Student: A phenylalanine lies amid the strands of this site on the TerD domain-containing protein from Marmoricola endophyticus.

The target sequence is: MEATVLLANSAQGDSSGTVHALGLGWTQTTTPLGQCAVVVFLELEPHEQLTSRDLHLELVDEDGTQVLFGTDPTTDQPAPLTIAGKIEAAAQAGHTPCTSTTNALAFNIAAGMALKDNTRYEWRLEIDQTLIARRSFAVANS

The starting minibinder is: SLRLRIYPKFDGGGILVQLPNGTFNFYPIANPEAILRRPEARRVLEEFMRQVEEAVRQGKSQEEINALYEQFLKDVKRALRQ

Computed backbone of the complex, before any changes:
């Protein structure tokens, strides 16, 4: 299994399992972060298809500290953003499992994430607790 | 073609929802252990998850699902205050 992480201004999937993206491949932005998308390409070999896997995607700063986004309902304070779930691939009619597949995922990121000026950040993707891909970007002075 | 599904994991800080356009939205649920320990808050969370699953089946828009999440945040905060 191999993965690639790219950043887009917007992205959406289609019924064929591909992604349409605008402004794909940026590496510099401003704060607060505008609405954007994290685009992930997963390349699955035939033996990796139809297998349940844990996905974990998070944003960290230069020190590896998780960026805060979201609200802890007990404290009313921001909490670490951790995007996680189980990936389970299901074959549709006409699928040929003897062929490697590229599977595009687009994760929408809501506007308003507070980031520090002149700071580098990194999206980190783990599959089954293994770091498989990352994508850095910089926040320019506004 | 191969379709990927994502199931929520509370140790991951929220749920991922695949929209009809194939894009995933993440809805953070911070401190899920505090929610799960309180019966009323747990009931609110379970209702939210049922509502989202049904909305996805019905092909509801991102805006409609976002509204469910905003209402969930209000309801769970109220339940945790009890």
């Amino acid at each position: 299994m191999e993965a690639t992480v790219l950043l887009a201004n917007s992205a959406q999937g289609d019924s064929s399992g591909t992604v349409h993206a605008l402004g794909l491949g940026w590496t510099q932005t401003t704060t607060p972060l505008g609405q954007c998308a994290v685009v992930v390409f997963l390349e699955l070999e035939p033996h990796e298809q139809l297998t349940s896997r844990d996905l974990h995607l998070e944003l960290v700063d230069e020190d590896g500290t998780q960026v805060l986004f979201g609200t802890d309902p007990t404290t009313d304070q921001p909490a670490p953003l951790t995007i996680a779930g189980k990936i389970e691939a299901a074959a549709q009619a006409g699928h040929t499992p003897c062929t490697s597949t590229t599977n595009a995922l687009a994760f929408n990121i809501a506007a308003g994430m507070a980031l520090k000026d002149n700071t580098r950040y990194e999206w980190r993707l783990e599959i089954d607790q293994t770091l498989i891909a990352r994508r850095s970007f910089a926040v320019a002075n506004s | 073609s191969l379709r990927l599904r994502i199931y929520p994991k509370f140790d991951g800080g929220g749920i991922l929802v695949q929209l009809p356009n194939g894009t995933f939205n993440f809805y953070p649920i911070a401190n899920p252990e505090a929610i799960l320990r309180r019966p009323e808050a747990r009931r609110v969370l379970e209702e939210f998850m049922r509502q989202v699953e049904e909305a996805v089946r019905q092909g509801k828009s991102q805006e409609e699902i976002n509204a469910l999440y905003e209402q969930f945040l209000k309801d769970v905060k109220r339940a945790l205050r009890q």

How do they meet?

Tutor: Every structure and binding effect here is computed, not measured. That phenylalanine, target F107, touches binder L16 and F24. The binder's first strand pairs with target K86 and E88, its third with target A106 and N108. Each trial mutates the best binder so far, the template.

Student: Which way does affinity move with N21D+F24Y?

Tutor: Upward, by prediction, so this becomes the template. Binder loop residue 21 stays against target Q12 and adds a backbone hydrogen bond to G13. Binder Y24, still aromatic, keeps its strand pairing and its packing against target L105 and F107. Neither mutation can be credited alone.

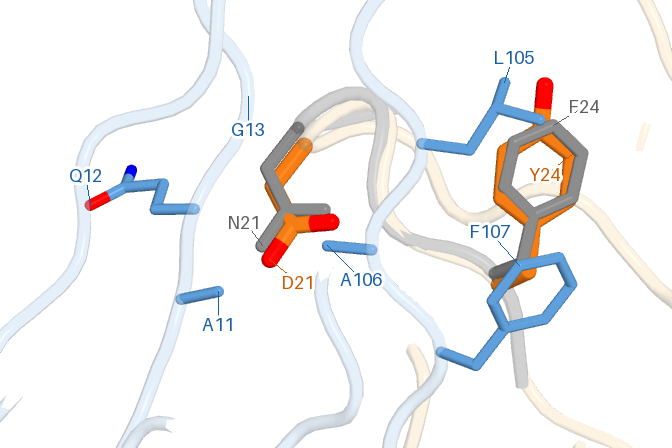
N21D+F24Y near target Q12, G13, L105 and F107, with old side chains gray, new ones orange and target residues blue. Only one of the repeated predictions is pictured each time, with dashes for its possible hydrogen bonds; the description keeps to bonds found in a majority of the models.

Student: Does D11Q+M49I weaken binding?

Tutor: No, predicted binding looks unaffected, and the template stays. Binder D11 only grazes target H56 and A84, and glutamine finds no lasting contact. Helical binder position 49 has none either way.

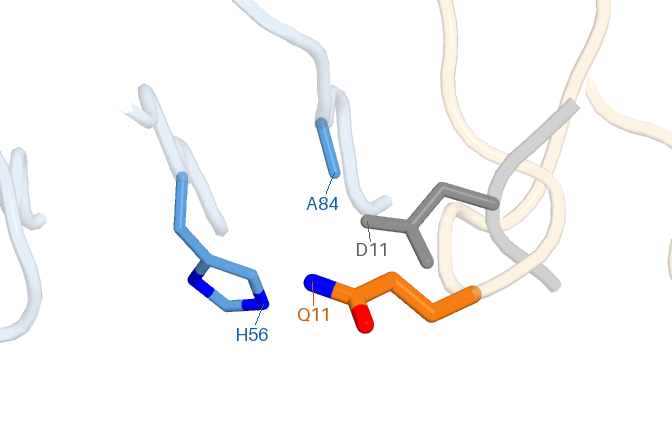
D11Q near target H56 and A84.

Student: True or false: D11Q alone changes binding very little.

Tutor: True, as modelled, so it is not kept. The loop gives up a negative charge and a marginal touch on target H56 and A84, apparently at little cost.

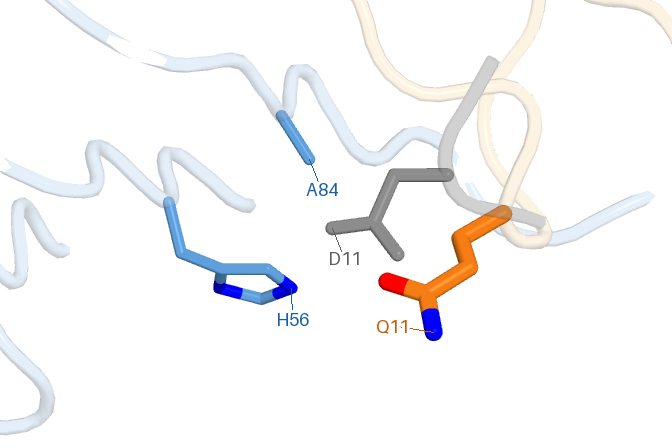
D11Q beside target H56 and A84.

Student: Predict how L2V+N25L+F26Y shifts affinity.

Tutor: Downward; affinity is expected to drop, and the template stands. The shorter binder V2 leaves target Q49, A89 and H95 for I87 and N103. Binder L25 cannot make asparagine's side-chain hydrogen bond to target N108. Binder Y26 adds bonds to the backbone of target T82 and N108, but the individual effects cannot be separated.

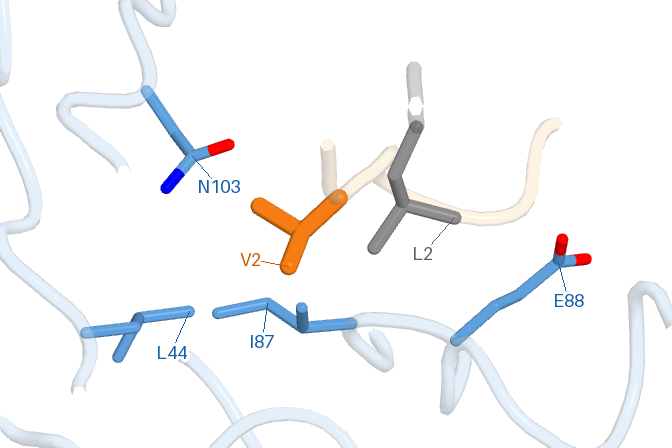
L2V near target I87 and N103, with the old binder laid onto the new pose.

Student: True or false: M49I alone strengthens binding.

Tutor: False; predicted binding gets weaker, so it is dropped. Neither side chain holds onto the target, and the contacts do not explain why this mutation is tolerated alongside D11Q.

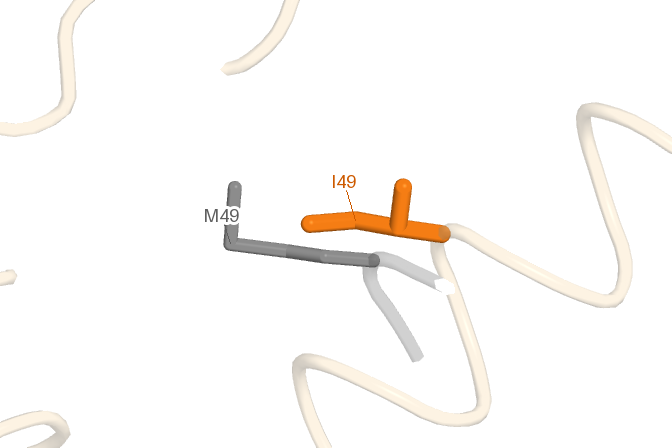
M49I, with no target residue close enough to draw.

Student: Where does affinity go with V17I?

Tutor: Upward in the predictions, giving a new template. This second-strand position has no steady target contact before or after. Elsewhere, binder K9 and G13 gain backbone bonds to target A84 and T82, while binder T23 and N25 lose bonds to target N108. The larger side chain may act indirectly, through the binder's own packing.

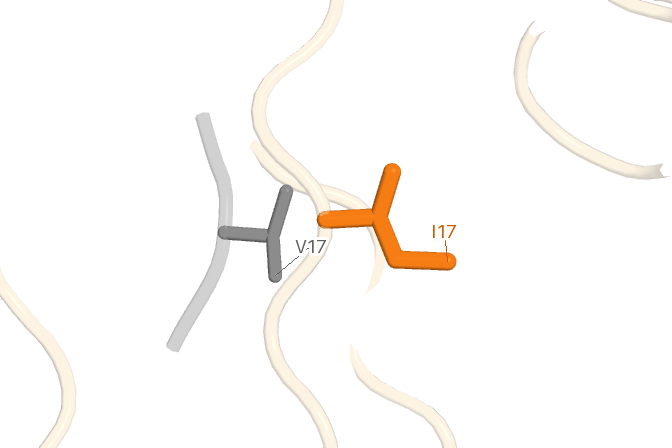
V17I, with no target residue near enough to show.

Student: Does D21E+T23V+F26N weaken binding?

Tutor: Yes, the predicted loss is large, and the template stays. Binder E21 loses aspartate's bond to target G13, while binder V23 adds contact with target V19. Binder F26 lies against target L81, T82, I83 and I109, of which asparagine keeps only I83. A small polar group plausibly suits that greasy patch poorly, though this trial does not isolate it.

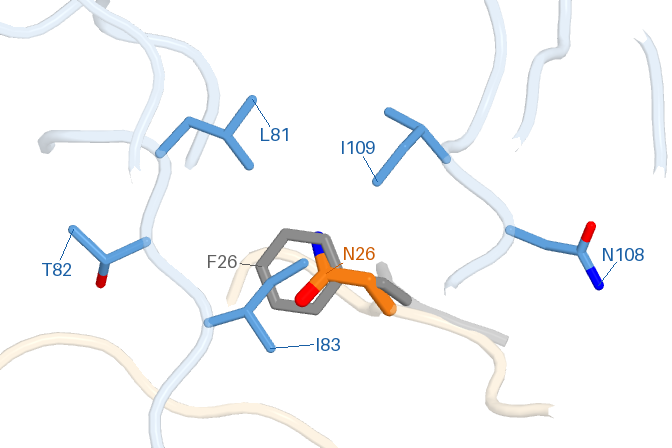
F26N near target L81, I83 and I109.

Student: True or false: compared with the template, E70Q makes little difference.

Tutor: True, computed binding is about the same, and it is not adopted. On the binder's third helix, neither glutamate nor glutamine steadily engages the target here.

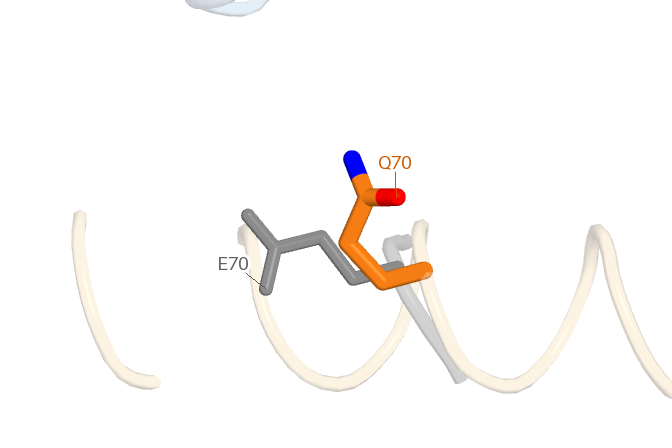
E70Q, with no target residue within drawing range.

Student: What shift in affinity do you predict for L2Y+P8Y+T23S?

Tutor: A steep predicted drop, so the template holds. Binder Y2 keeps target H95 but trades Q49 for A91 and P97. Binder Y8 loses proline's faint touch on target A84 and G85. Binder S23, lacking threonine's methyl group, loses target A106. Any of these could contribute.

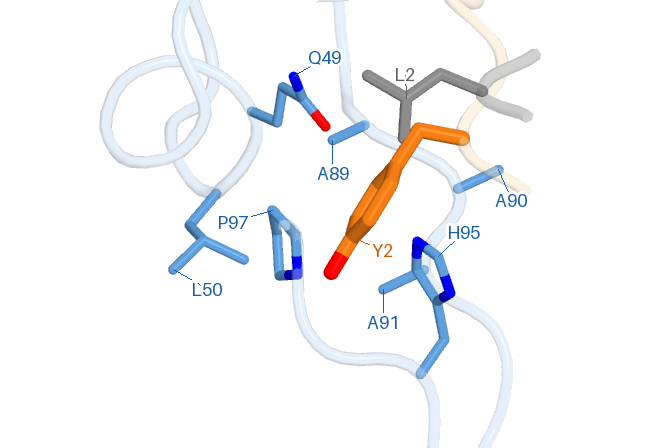
L2Y near target Q49, A91, H95 and P97.

Student: True or false: D11Q+L19Q+E70Q strengthens binding.

Tutor: True, modelled binding improves, and all three enter the template. Binder Q11 now rests on target A84 and hydrogen-bonds to its backbone, while binder Q70 bonds to the backbone of target A111. Glutamine can donate hydrogen bonds, unlike the carboxylates it replaces. Binder position 19 has no steady contact either way. D11Q and E70Q are each neutral in earlier trials, so L19Q or the combination may be responsible.

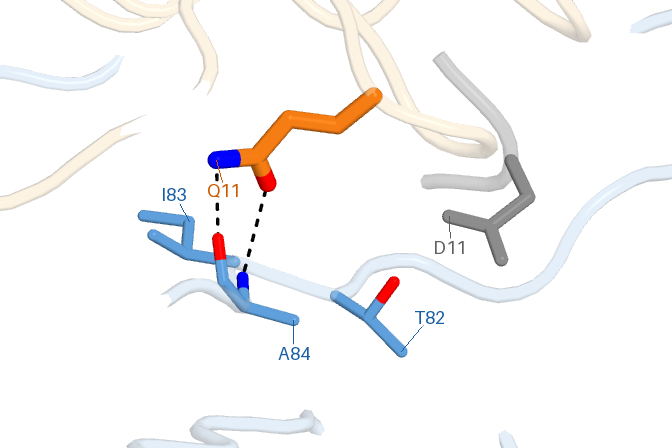
D11Q near target T82, I83 and A84, with the old binder laid onto the new pose.

Student: Which direction does affinity take with A30Q?

Tutor: Downward, by prediction, so alanine stays. Binder A30 nestles against target loop residues T71 and D72. Glutamine instead reaches target L68, M113 and A114, and the binder shifts. Despite a new hydrogen bond, the longer side chain seems to fit the original arrangement poorly.

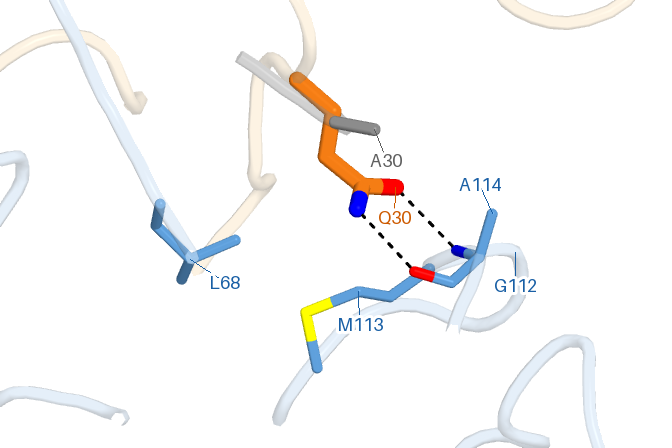
A30Q near target L68, M113 and A114, with the old binder overlaid on the new pose.

Student: Does Y69I weaken binding?

Tutor: Yes, greatly, as modelled, and tyrosine stays. From the third helix, binder Y69 leans on target A110. Isoleucine loses that contact and the pose moves, suggesting that the ring's reach helps seat the binder.

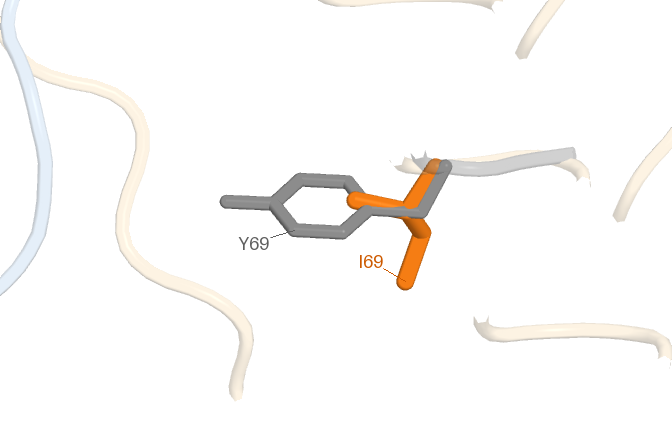
Y69I, with the old binder laid onto the new pose and no target residue close enough to draw.

Student: True or false: F26Y alone changes binding very little.

Tutor: False; predicted binding deteriorates sharply, so phenylalanine remains. Tyrosine keeps target I83, adds L81, T82 and I109, and hydrogen-bonds to the T82 backbone. However, its backbone pairing with target A110 disappears, as does binder Q11's hold on target A84. Accommodating the hydroxyl may cost more than the new contacts return.

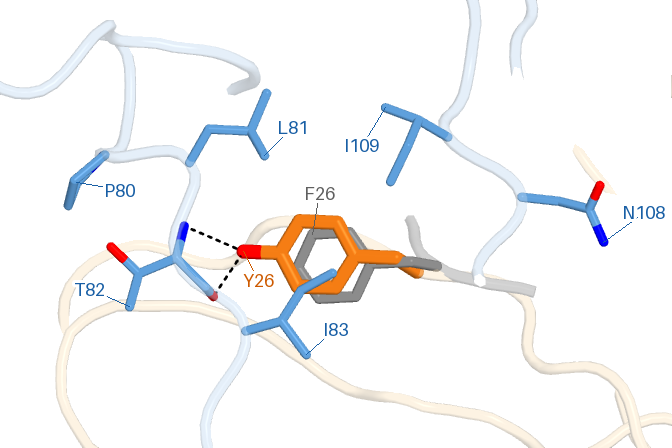
F26Y near target L81, T82, I83 and I109.

Student: Predict which way Q70L shifts affinity.

Tutor: Neither way; expected affinity is about unchanged, and the template stays. Leucine loses glutamine's hydrogen bond and merely brushes target A111, so that bond appears dispensable.

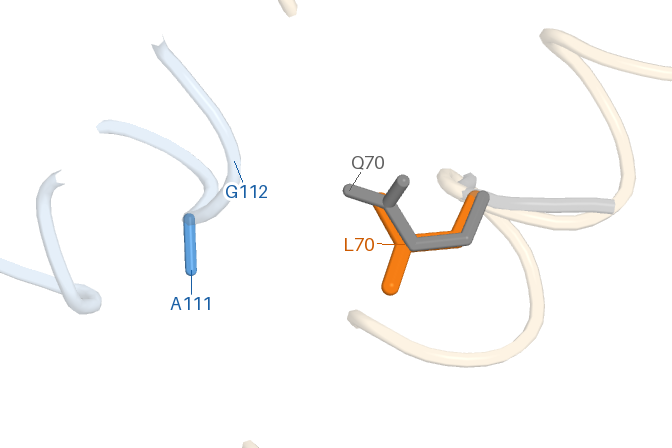
Q70L near target A111 and G112.

Student: True or false: R3Y+R5Y strengthens binding.

Tutor: False; predicted binding gets far weaker, and both arginines stay. In the template, binder R3 and R5 pair through their backbones with target A90 and E88. The variant cannot be placed reliably, so its contacts offer no explanation.

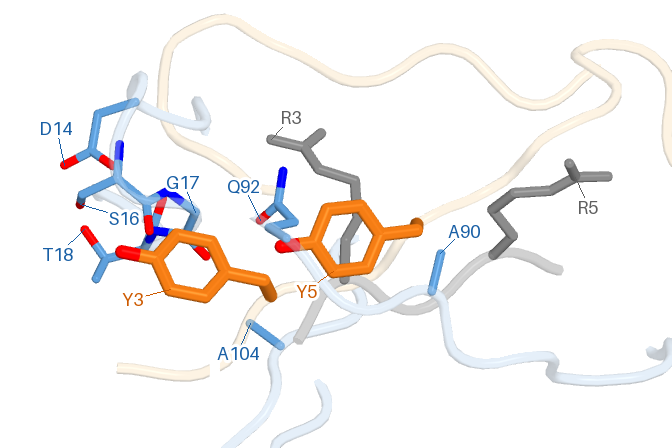
R3Y+R5Y laid onto the earlier design's pose, near target D14, S16, A90 and Q92.

Student: Which way does I6S move affinity?

Tutor: Far downward in the predictions, so isoleucine stays. Binder I6 sits against target L55, G85 and F107, whereas serine holds none of them. It is probably too small and polar to cover this hydrophobic surface.

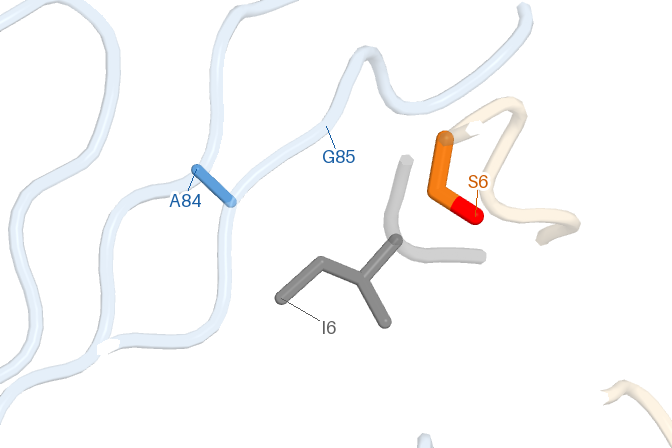
I6S near target A84 and G85, with the old binder laid onto the new pose.

Student: Does R3H+A30E weaken binding?

Tutor: Yes, by a large predicted margin, and neither is kept. Binder H3 pairs with target E88 instead of A90, suggesting that the strand slips as the pose shifts. Binder E30 leaves target T71 and D72 for F69 and G70. As with A30Q, length may be the trouble, perhaps compounded by repulsion from target D72, but either mutation could contribute.

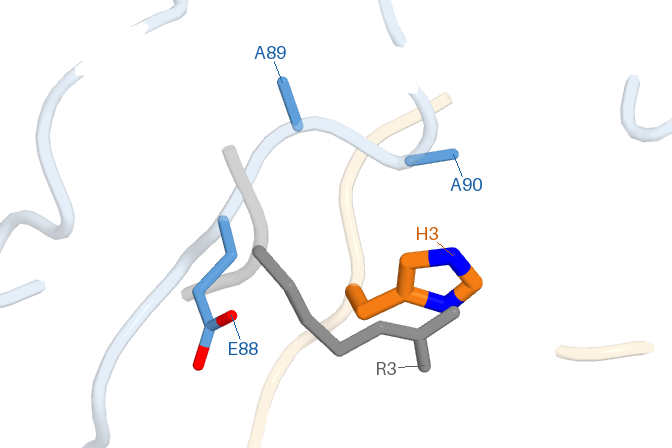
R3H near target E88, A89 and A90, with the old binder overlaid on the new pose.

Student: Which design is best overall?

Tutor: The template carrying D11Q+V17I+L19Q+D21's parent change N21D, together with F24Y+E70Q. It is predicted to bind far better than the start, with a confidently modelled interface.

Its sequence is: SLRLRIYPKFQGGGILIQQPDGTYNFYPIANPEAILRRPEARRVLEEFMRQVEEAVRQGKSQEEINALYQQFLKDVKRALRQ

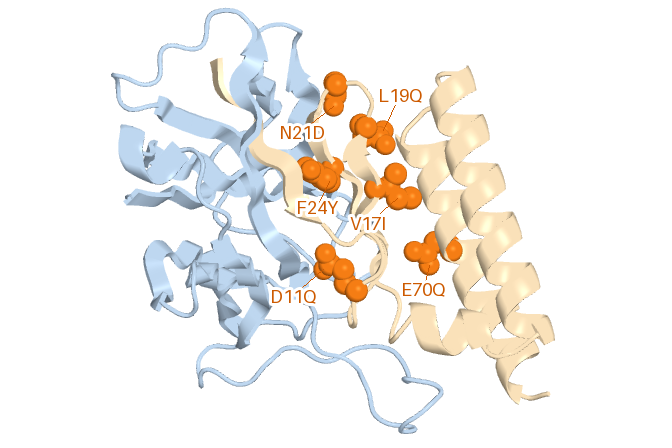
The whole final complex, with the target pale blue, the binder pale orange and side chains that differ from the start as orange spheres.

Student: So what does this target want from a binder?

Tutor: The predictions favor two paired strands backed by hydrophobic side chains. On the binder's first strand, that means aliphatic L2, L4 and especially I6, which meets target F107. On its third, it means aromatic Y24 against target F107 and phenylalanine at binder 26 against target I83, with binder L16 touching both from the second strand.

Around these, they favor a small binder A30 beside the target loop and the ring of binder Y69 on target A110. Polar binder D21 and Q11 bond to the target backbone, though their benefit appears only alongside other mutations. Binder position 70 accepts glutamine or leucine, and isoleucine is preferred to valine at 17 without touching the target.

They disfavor serine at binder 6, tyrosine at 26, longer side chains at 30, isoleucine at 69 and tyrosines together at 3 and 5. Preserving the strand pairing and its packing appears to matter more than adding a hydrogen bond.